Researcher: The target is a LytTR family DNA-binding domain-containing protein.

Target sequence: MNAIMQNNLIHPEPRMDTNWQQMLLQLFPDRIPSYKNRFLIRKGHQLISLPVSEVRYFYSKDKITFAKTLEGKDFIMDFPIGEIEKMVSPELFFRVSRQYIISHAAINKVLVWFNGKLKLEVQPTNTDEIIISRERVNSFKAWMGE

Starting minibinder: QTLPGTREQFLTLRNWFRRRLRYYRAEVREFANPDLFDDPDEEYRRSRYQFFRDAYDESDRAYQRLFRLYAASQQ

This is the structural model for those sequences.
Amino acid sequence: MNAIMQNNLIHPEPRMDTNWQQMLLQLFPDRIPSYKNRFLIRKGHQLISLPVSEVRYFYSKDKITFAKTLEGKDFIMDFPIGEIEKMVSPELFFRVSRQYIISHAAINKVLVWFNGKLKLEVQPTNTDEIIISRERVNSFKAWMGE
Amino acid sequence: QTLPGTREQFLTLRNWFRRRLRYYRAEVREFANPDLFDDPDEEYRRSRYQFFRDAYDESDRAYQRLFRLYAASQQ
């Protein structure tokens, strides 16, 4: 788990020490934070604080947006997936399709698919096939660090 | 020296910025094309274009600042 991913102003590589966080703050002196670190989730009679760091991916099904956690639990989100996309860091999450926003940790395998597409296997497992369209492949590879 | 980092730390940050800038540039190119996506989501496209354009520009300024800080640290 990458503890340094909790600050939207700092985007260091995993396992950098605290000195890297301070150096990054010096490099971005005018940046205004805009990304959520947690979501408040209504579940029956409860309010649950869901840390963004625990979310592997978000997905939309039947116009309901879900967050899938590292433990495999699904939480219903109060926002449509397009709004979620704006609330989370693009360093940490990538919109692979209209239906899916994934984190780096969600990627189990990336398979070459026909017609210039990619097939994505996520963890925790989802029943849907996740196909990365030809038009999104270059941004996806760049987001992955290629 | 009262410097913020070593050569190894500088190279790590330089490589991190290069990957970040490459990614943001890819998103800017994709959202710059009005025919890239199935219509009619033009408001979404323009919003994401501006978002990634701003993110690129901010990261590029930070990248240039990294070089200035490191150069100062070597004097």

All structures and binding effects discussed here are computed predictions rather than experimental measurements.

What does Glu58Arg do in the binder's second helix?

Modeller: This mutant is predicted to bind more tightly and becomes the template, the design that further replacements build on. Glutamate lies against target Phe28, whereas arginine reaches target Pro33. Its length and positive charge may suit this loop, which includes the target's acidic Asp30.

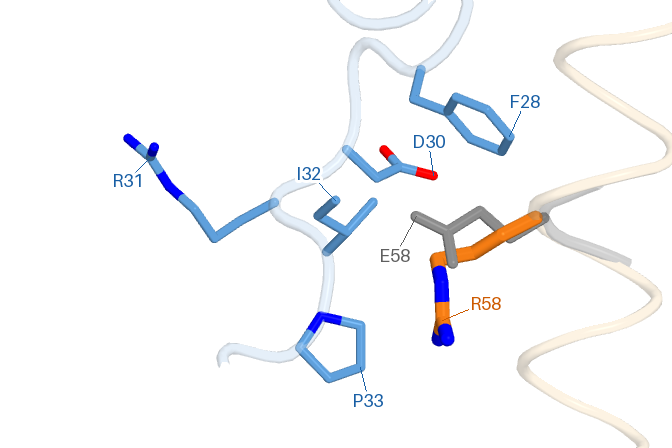
Glu58Arg near target Phe28, Asp30 and Pro33, with the old side chain gray, the new one orange and target residues blue. Here and below, any dashes link polar atoms that lie close in one sampled model; some don't hold up in repeat predictions, and the text doesn't count them.

Researcher: What about Trp16Tyr, in the first helix?

Modeller: It is computed to be favorable and joins the template. Tryptophan touches target Leu24 and Phe28 and hydrogen-bonds to the Leu9 backbone. Tyrosine keeps Leu24 and bonds to target Glu91, while binder Tyr24 loses its own bond there. Since Glu91 just changes partners, the benefit may come from a less bulky side chain.

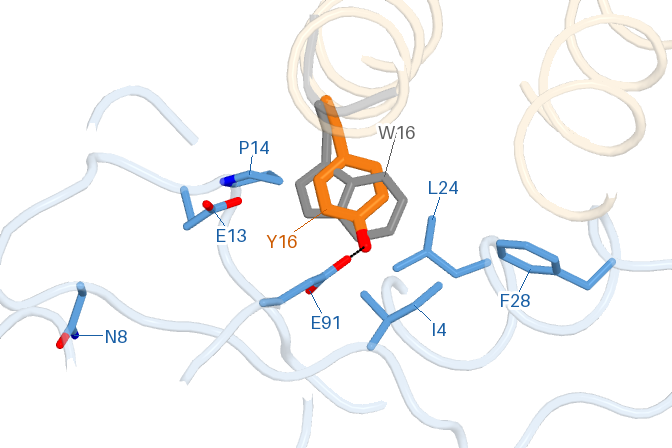
Trp16Tyr with target Leu24, Phe28 and Glu91.

Researcher: And adding a hydroxyl farther along that helix, with Phe31Tyr?

Modeller: Predicted binding is essentially unchanged, so the template keeps phenylalanine. That ring only grazes target Arg136, while tyrosine hydrogen-bonds to target Glu85. An extra bond need not help, perhaps because both partners must give up bonds to water.

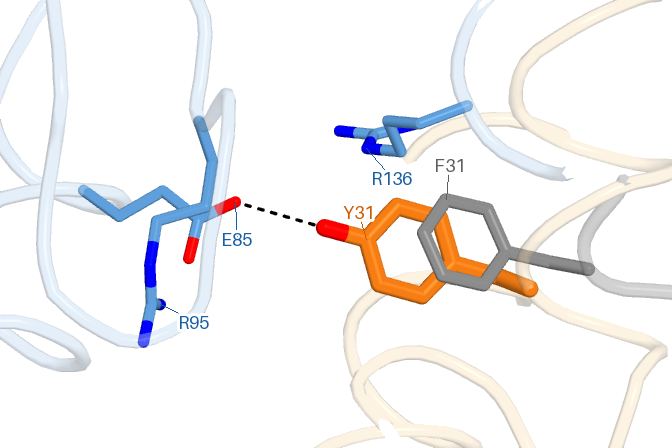
Phe31Tyr with target Glu85, Arg95 and Arg136.

Researcher: How do Tyr23Phe and Ser59Leu, one in each helix, fare together?

Modeller: The mutant is predicted to bind more weakly and is set aside. Phenylalanine lacks the hydroxyl but keeps tyrosine's contacts with target Pro90, Phe94, Ala142 and Trp143. Leucine rests against target Phe28, which serine hardly reaches. These contacts do not explain the loss, and neither replacement can be blamed alone.

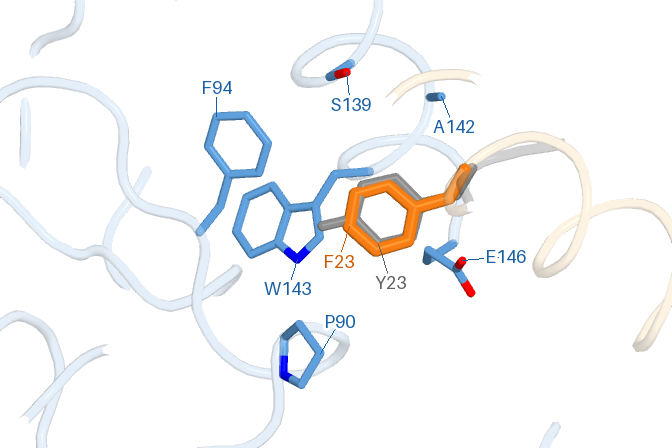
Tyr23Phe among target Pro90, Phe94, Ala142 and Trp143.

Researcher: What happens with Ala26Thr in the first helix?

Modeller: It is computed to be neutral, and alanine stays. Alanine sits against target Ser139 and makes a backbone hydrogen bond with it. Threonine touches both Ser139 and Asn138 but lacks that bond, and binder Glu30 loses some packing, so the changes may cancel.

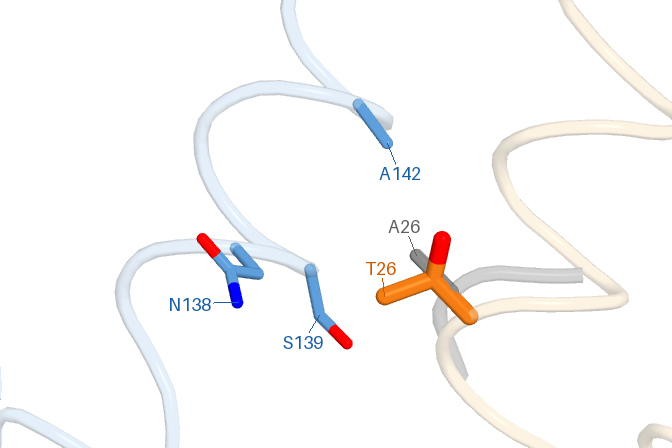
Ala26Thr beside target Asn138, Ser139 and Ala142.

Researcher: And Tyr44Leu in the second helix?

Modeller: This mutant is predicted to bind far more weakly, so tyrosine remains. Tyrosine both lies against target Glu85 and hydrogen-bonds to it, whereas leucine, shorter and nonpolar, finds no lasting contact. Binder Arg48 also ends up near target Arg95, which may add repulsion between positive charges.

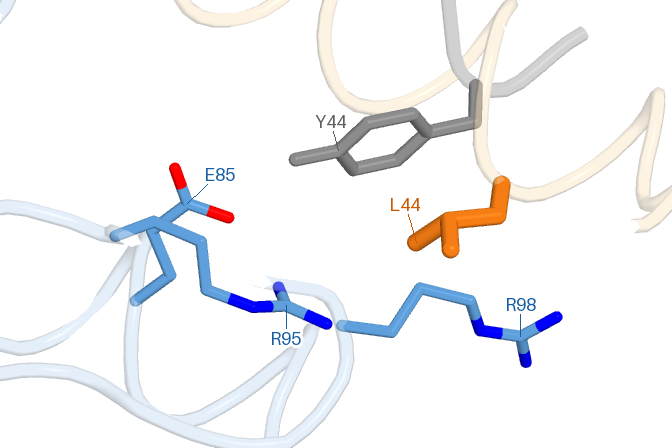
Tyr44Leu with target Glu85, Arg95 and Arg98.

Researcher: What does Ser59Asp do in the same helix?

Modeller: It is computed to be strongly unfavorable and is dropped. Serine scarcely meets target Phe28, but aspartate presses against the ring. The likely cost is stripping water from a charged group beside a nonpolar surface. Binder Leu13 and Arg20 also lose packing against target Leu24 and Glu91, respectively.

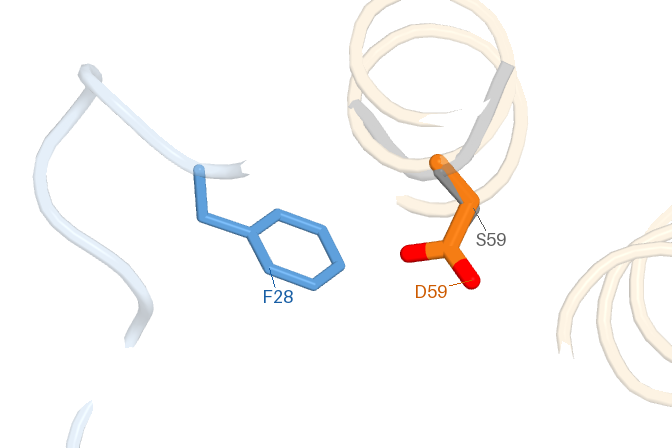
Ser59Asp beside target Phe28.

Researcher: What about Arg19His with Glu30Asp, both in the first helix?

Modeller: The pair is predicted to bind far more tightly, and both enter the template. Position 19 trades a salt bridge with target Glu13 for contact with target Gly145. Binder Asp30 keeps glutamate's salt bridge to target Arg136 and hydrogen bond to Ser139, but not its packing against Glu135 and Arg136. This mutant alone cannot divide the credit.

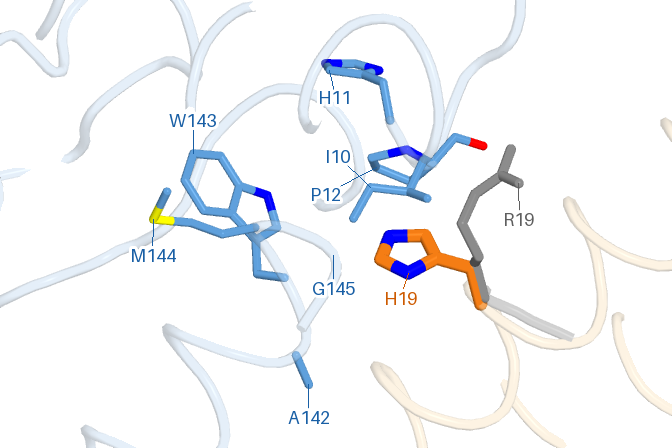
Arg19His near target His11, Trp143 and Gly145.

Researcher: And Thr12Arg, earlier in that helix?

Modeller: No real change in binding is predicted, so threonine stays. Both side chains lean on target Trp20, and arginine's charge gains no salt bridge.

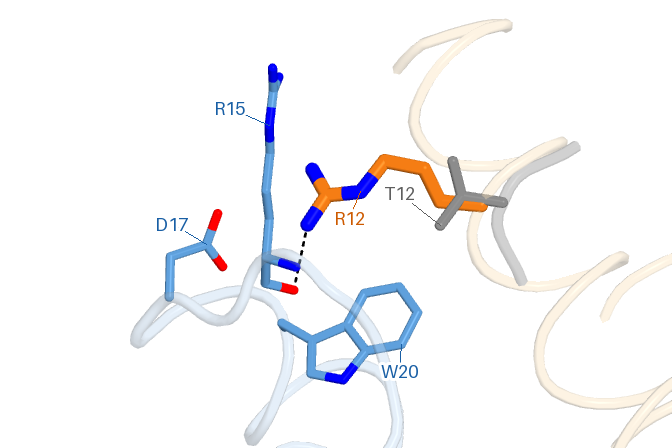
Thr12Arg with target Arg15, Asp17 and Trp20.

Researcher: What if Asp30Glu restores the binder's glutamate while His19 stays?

Modeller: That is computed to be strongly unfavorable, so the template keeps aspartate. Both acids bond to target Arg136 and Ser139, but glutamate also lies against Arg136, and binder Phe31 loses its contact there. Glutamate may make the same bonds with poorer geometry. This isolates a benefit from aspartate, though not the contribution of His19.

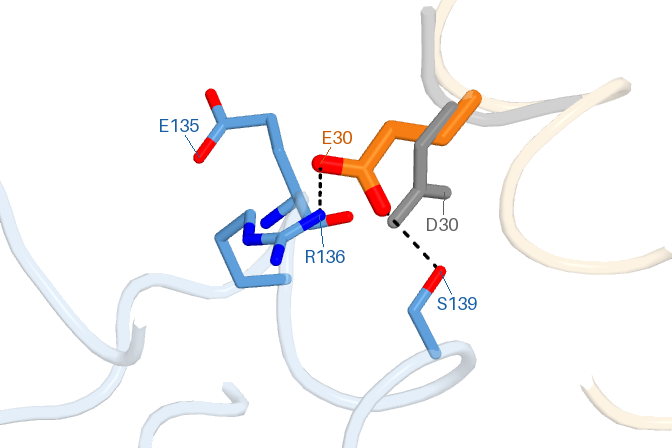
Asp30Glu with target Glu135, Arg136 and Ser139.

Researcher: How does Tyr16Ile fare?

Modeller: It is predicted to bind about as tightly as the template, which retains tyrosine. Tyrosine contacts target Pro14 and Leu24 and bonds to Glu91, while isoleucine merely brushes target Met16 and Leu24. Neither the ring nor its hydrogen bond therefore seems essential.

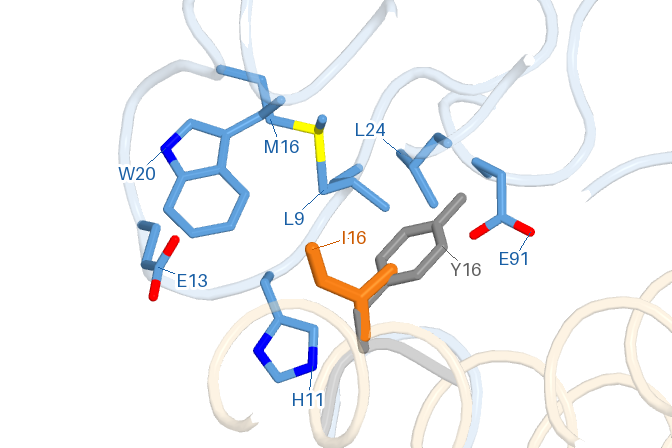
Tyr16Ile with target Met16, Leu24 and Glu91.

Researcher: And Gln9Phe, early in the first helix, combined with Asp30Glu?

Modeller: The combination is predicted to bind much more weakly and is discarded. Phenylalanine keeps glutamine's contact with target Met23 and adds Trp20, while glutamate again bonds to target Arg136 and Ser139. Asp30Glu is very costly by itself, so it could account for the loss, leaving phenylalanine's effect unclear.

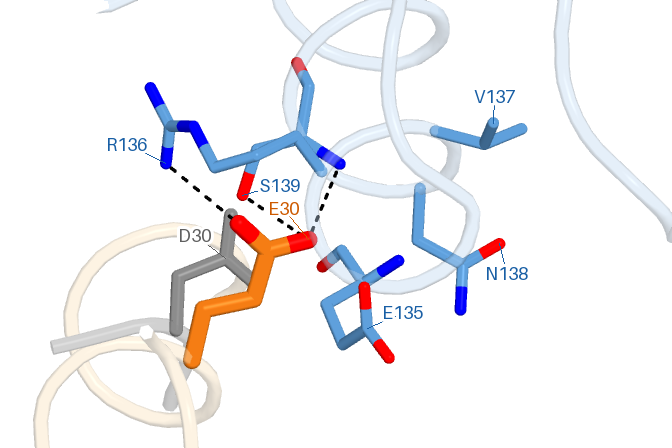
Asp30Glu beside the target stretch from Glu135 to Ser139.

Researcher: What does Glu27Ser do in the first helix?

Modeller: The replacement is computed to be unfavorable and is not kept. Glutamate forms a salt bridge with target Arg136 and a backbone hydrogen bond with Ser139. Serine only skims both residues, suggesting that charge, reach or both matter here.

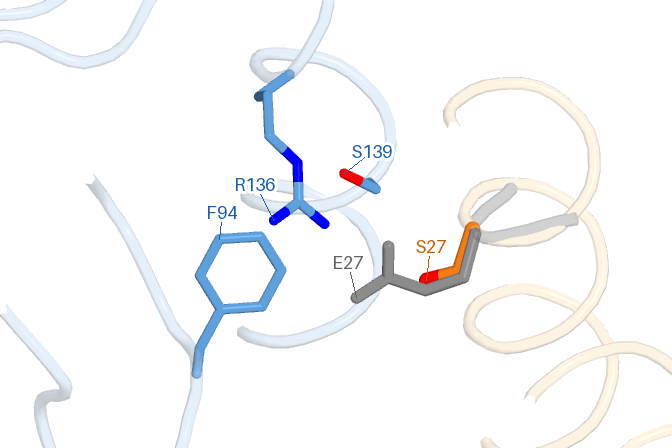
Glu27Ser with target Phe94, Arg136 and Ser139.

Researcher: What about Tyr23Asn together with Ala62Ser in the second helix?

Modeller: This mutant is predicted to bind more weakly, leaving the template as it is. Asparagine keeps target Ala142 and bonds to Glu146, but loses Pro90, Phe94 and Trp143. Serine retains alanine's contact with target Phe28 but not Leu27, and the binder shifts position. Lost nonpolar packing at either site could be responsible.

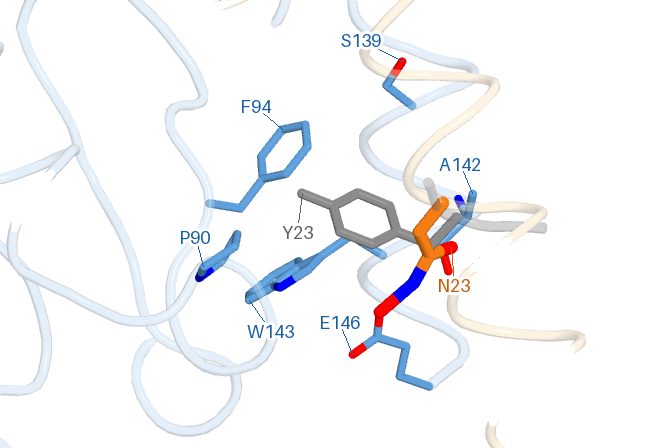
Tyr23Asn with target Pro90, Phe94, Ala142, Trp143 and Glu146.

Researcher: And Glu27Ala?

Modeller: Alanine is computed to be unfavorable, so glutamate stays. The salt bridge to target Arg136 disappears, and only a faint contact with Ser139 remains. Alanine generally suits helices, so its failure alongside serine points toward the missing acidic side chain rather than helix stability.

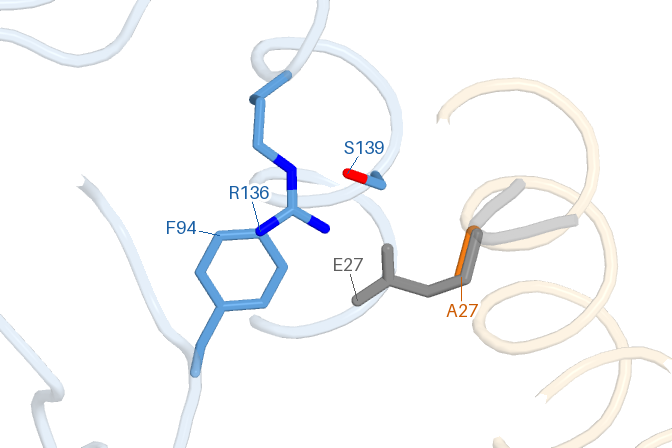
Glu27Ala near target Phe94, Arg136 and Ser139.

Researcher: How does Ala26Ile fare with Leu36Glu, in the loop between the helices?

Modeller: Together they are computed to be highly unfavorable, and neither is adopted. Isoleucine touches target Asn138 and Ser139 without alanine's backbone bond. Leucine rests on target Glu135 and Arg136, whereas glutamate holds no stable contact, possibly repelled by Glu135. Binder Asp30 also loses its salt bridge. Either replacement could contribute.

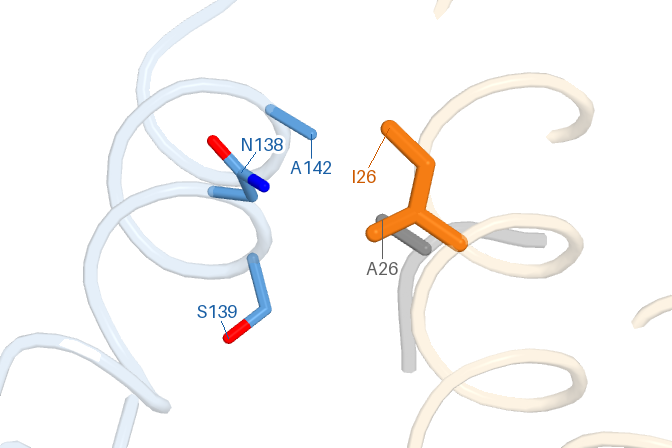
Ala26Ile beside target Asn138, Ser139 and Ala142.

Researcher: What happens with Asp30Tyr in the binder?

Modeller: Predicted binding stays about level, and aspartate is retained. Tyrosine gives up the bonds to target Arg136 and Ser139 and instead lies against Glu135 and Arg136. Its broad ring may compensate through packing, so this position does not appear to demand a charge or a short side chain.

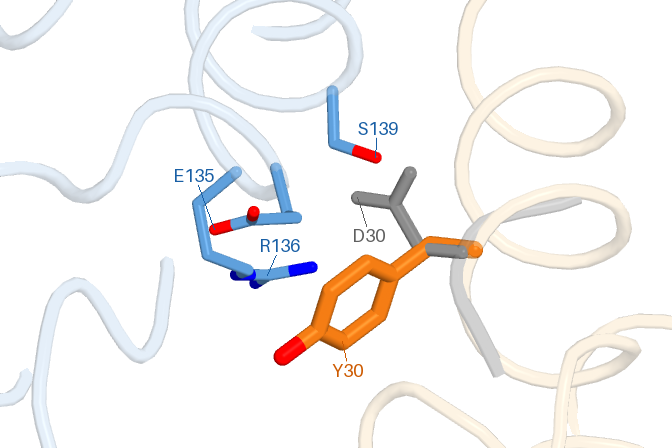
Asp30Tyr with target Glu135, Arg136 and Ser139.

Researcher: And Thr12Phe with Tyr23Leu?

Modeller: The mutant is predicted to bind more weakly and is passed over. Phenylalanine keeps threonine's contact with target Trp20 and adds Pro14. Leucine holds on to target Trp143 but loses Pro90, Phe94 and Ala142. Poorer filling of that patch is a plausible cause, though the two replacements are not separated.

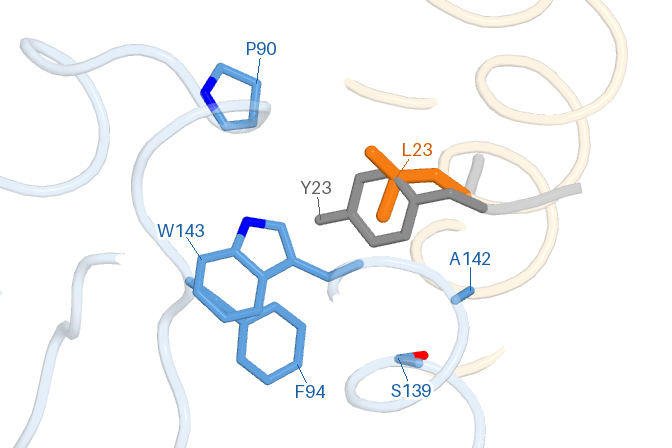
Tyr23Leu among target Pro90, Phe94, Ala142 and Trp143.

Researcher: What does reversing a charge with Glu27Arg do?

Modeller: It is computed to be strongly unfavorable, and the template keeps glutamate. Arginine settles against target Phe94 instead of pairing with Arg136, and binder Asp30 loses its bridge to Arg136 too. The loss exceeds that with serine or alanine, consistent with repulsion adding to lost attraction.

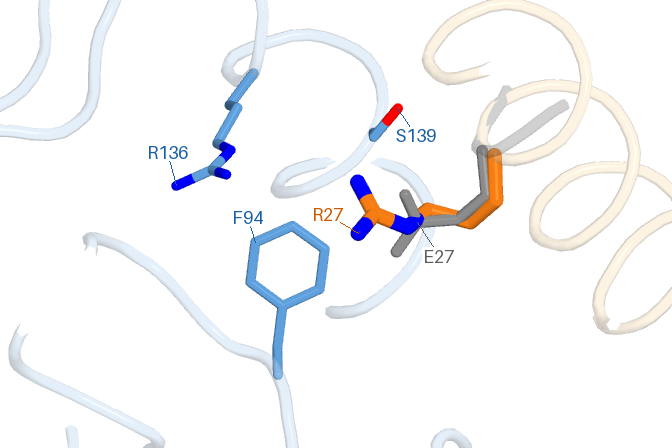
Glu27Arg with target Phe94, Arg136 and Ser139.

Researcher: Which design comes out best overall?

Modeller: The template carrying Trp16Tyr, Arg19His, Glu30Asp and Glu58Arg. It is predicted to bind far more tightly than the starting design, with a confidently modelled interface.

Final sequence: QTLPGTREQFLTLRNYFRHRLRYYRAEVRDFANPDLFDDPDEEYRRSRYQFFRDAYDRSDRAYQRLFRLYAASQQ

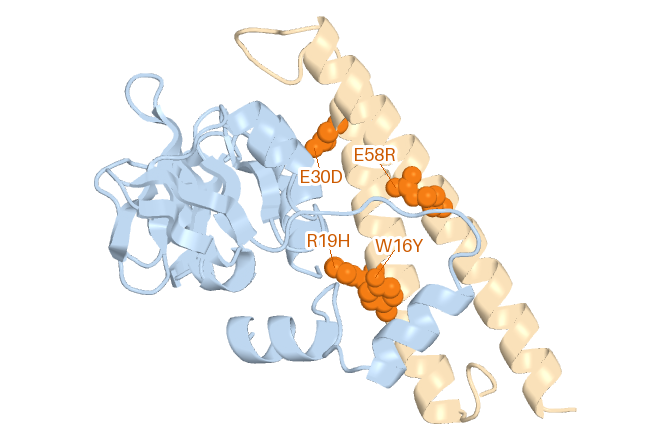
The final complex, with the target pale blue, the binder pale orange and side chains that differ from the start as orange spheres.

Researcher: What does this target want from a binder?

Modeller: Around target Arg136 and Ser139, the predictions favor glutamate at binder position 27 and aspartate at 30, where tyrosine does about as well. They favor tyrosine over leucine at 44, facing target Glu85, and arginine over glutamate at 58, beside target Pro33. At 16, tyrosine improves on tryptophan, and isoleucine is comparable to tyrosine.

Nonpolar contacts carry much of the remaining interface. Binder Tyr23 covers target Pro90, Phe94, Ala142 and Trp143, binder Phe17 and Ala62 meet target Leu27 and Phe28, and binder Leu36 lies along target Glu135 and Arg136. Support for keeping Tyr23, Leu36 and Ala62 comes only from paired replacements, as does that for His19, and Phe17 is untested.

The predictions argue most strongly against arginine at binder position 27, glutamate at 30, leucine at 44 and aspartate at 59. Added contacts alone, as with Phe31Tyr, do not guarantee tighter predicted binding.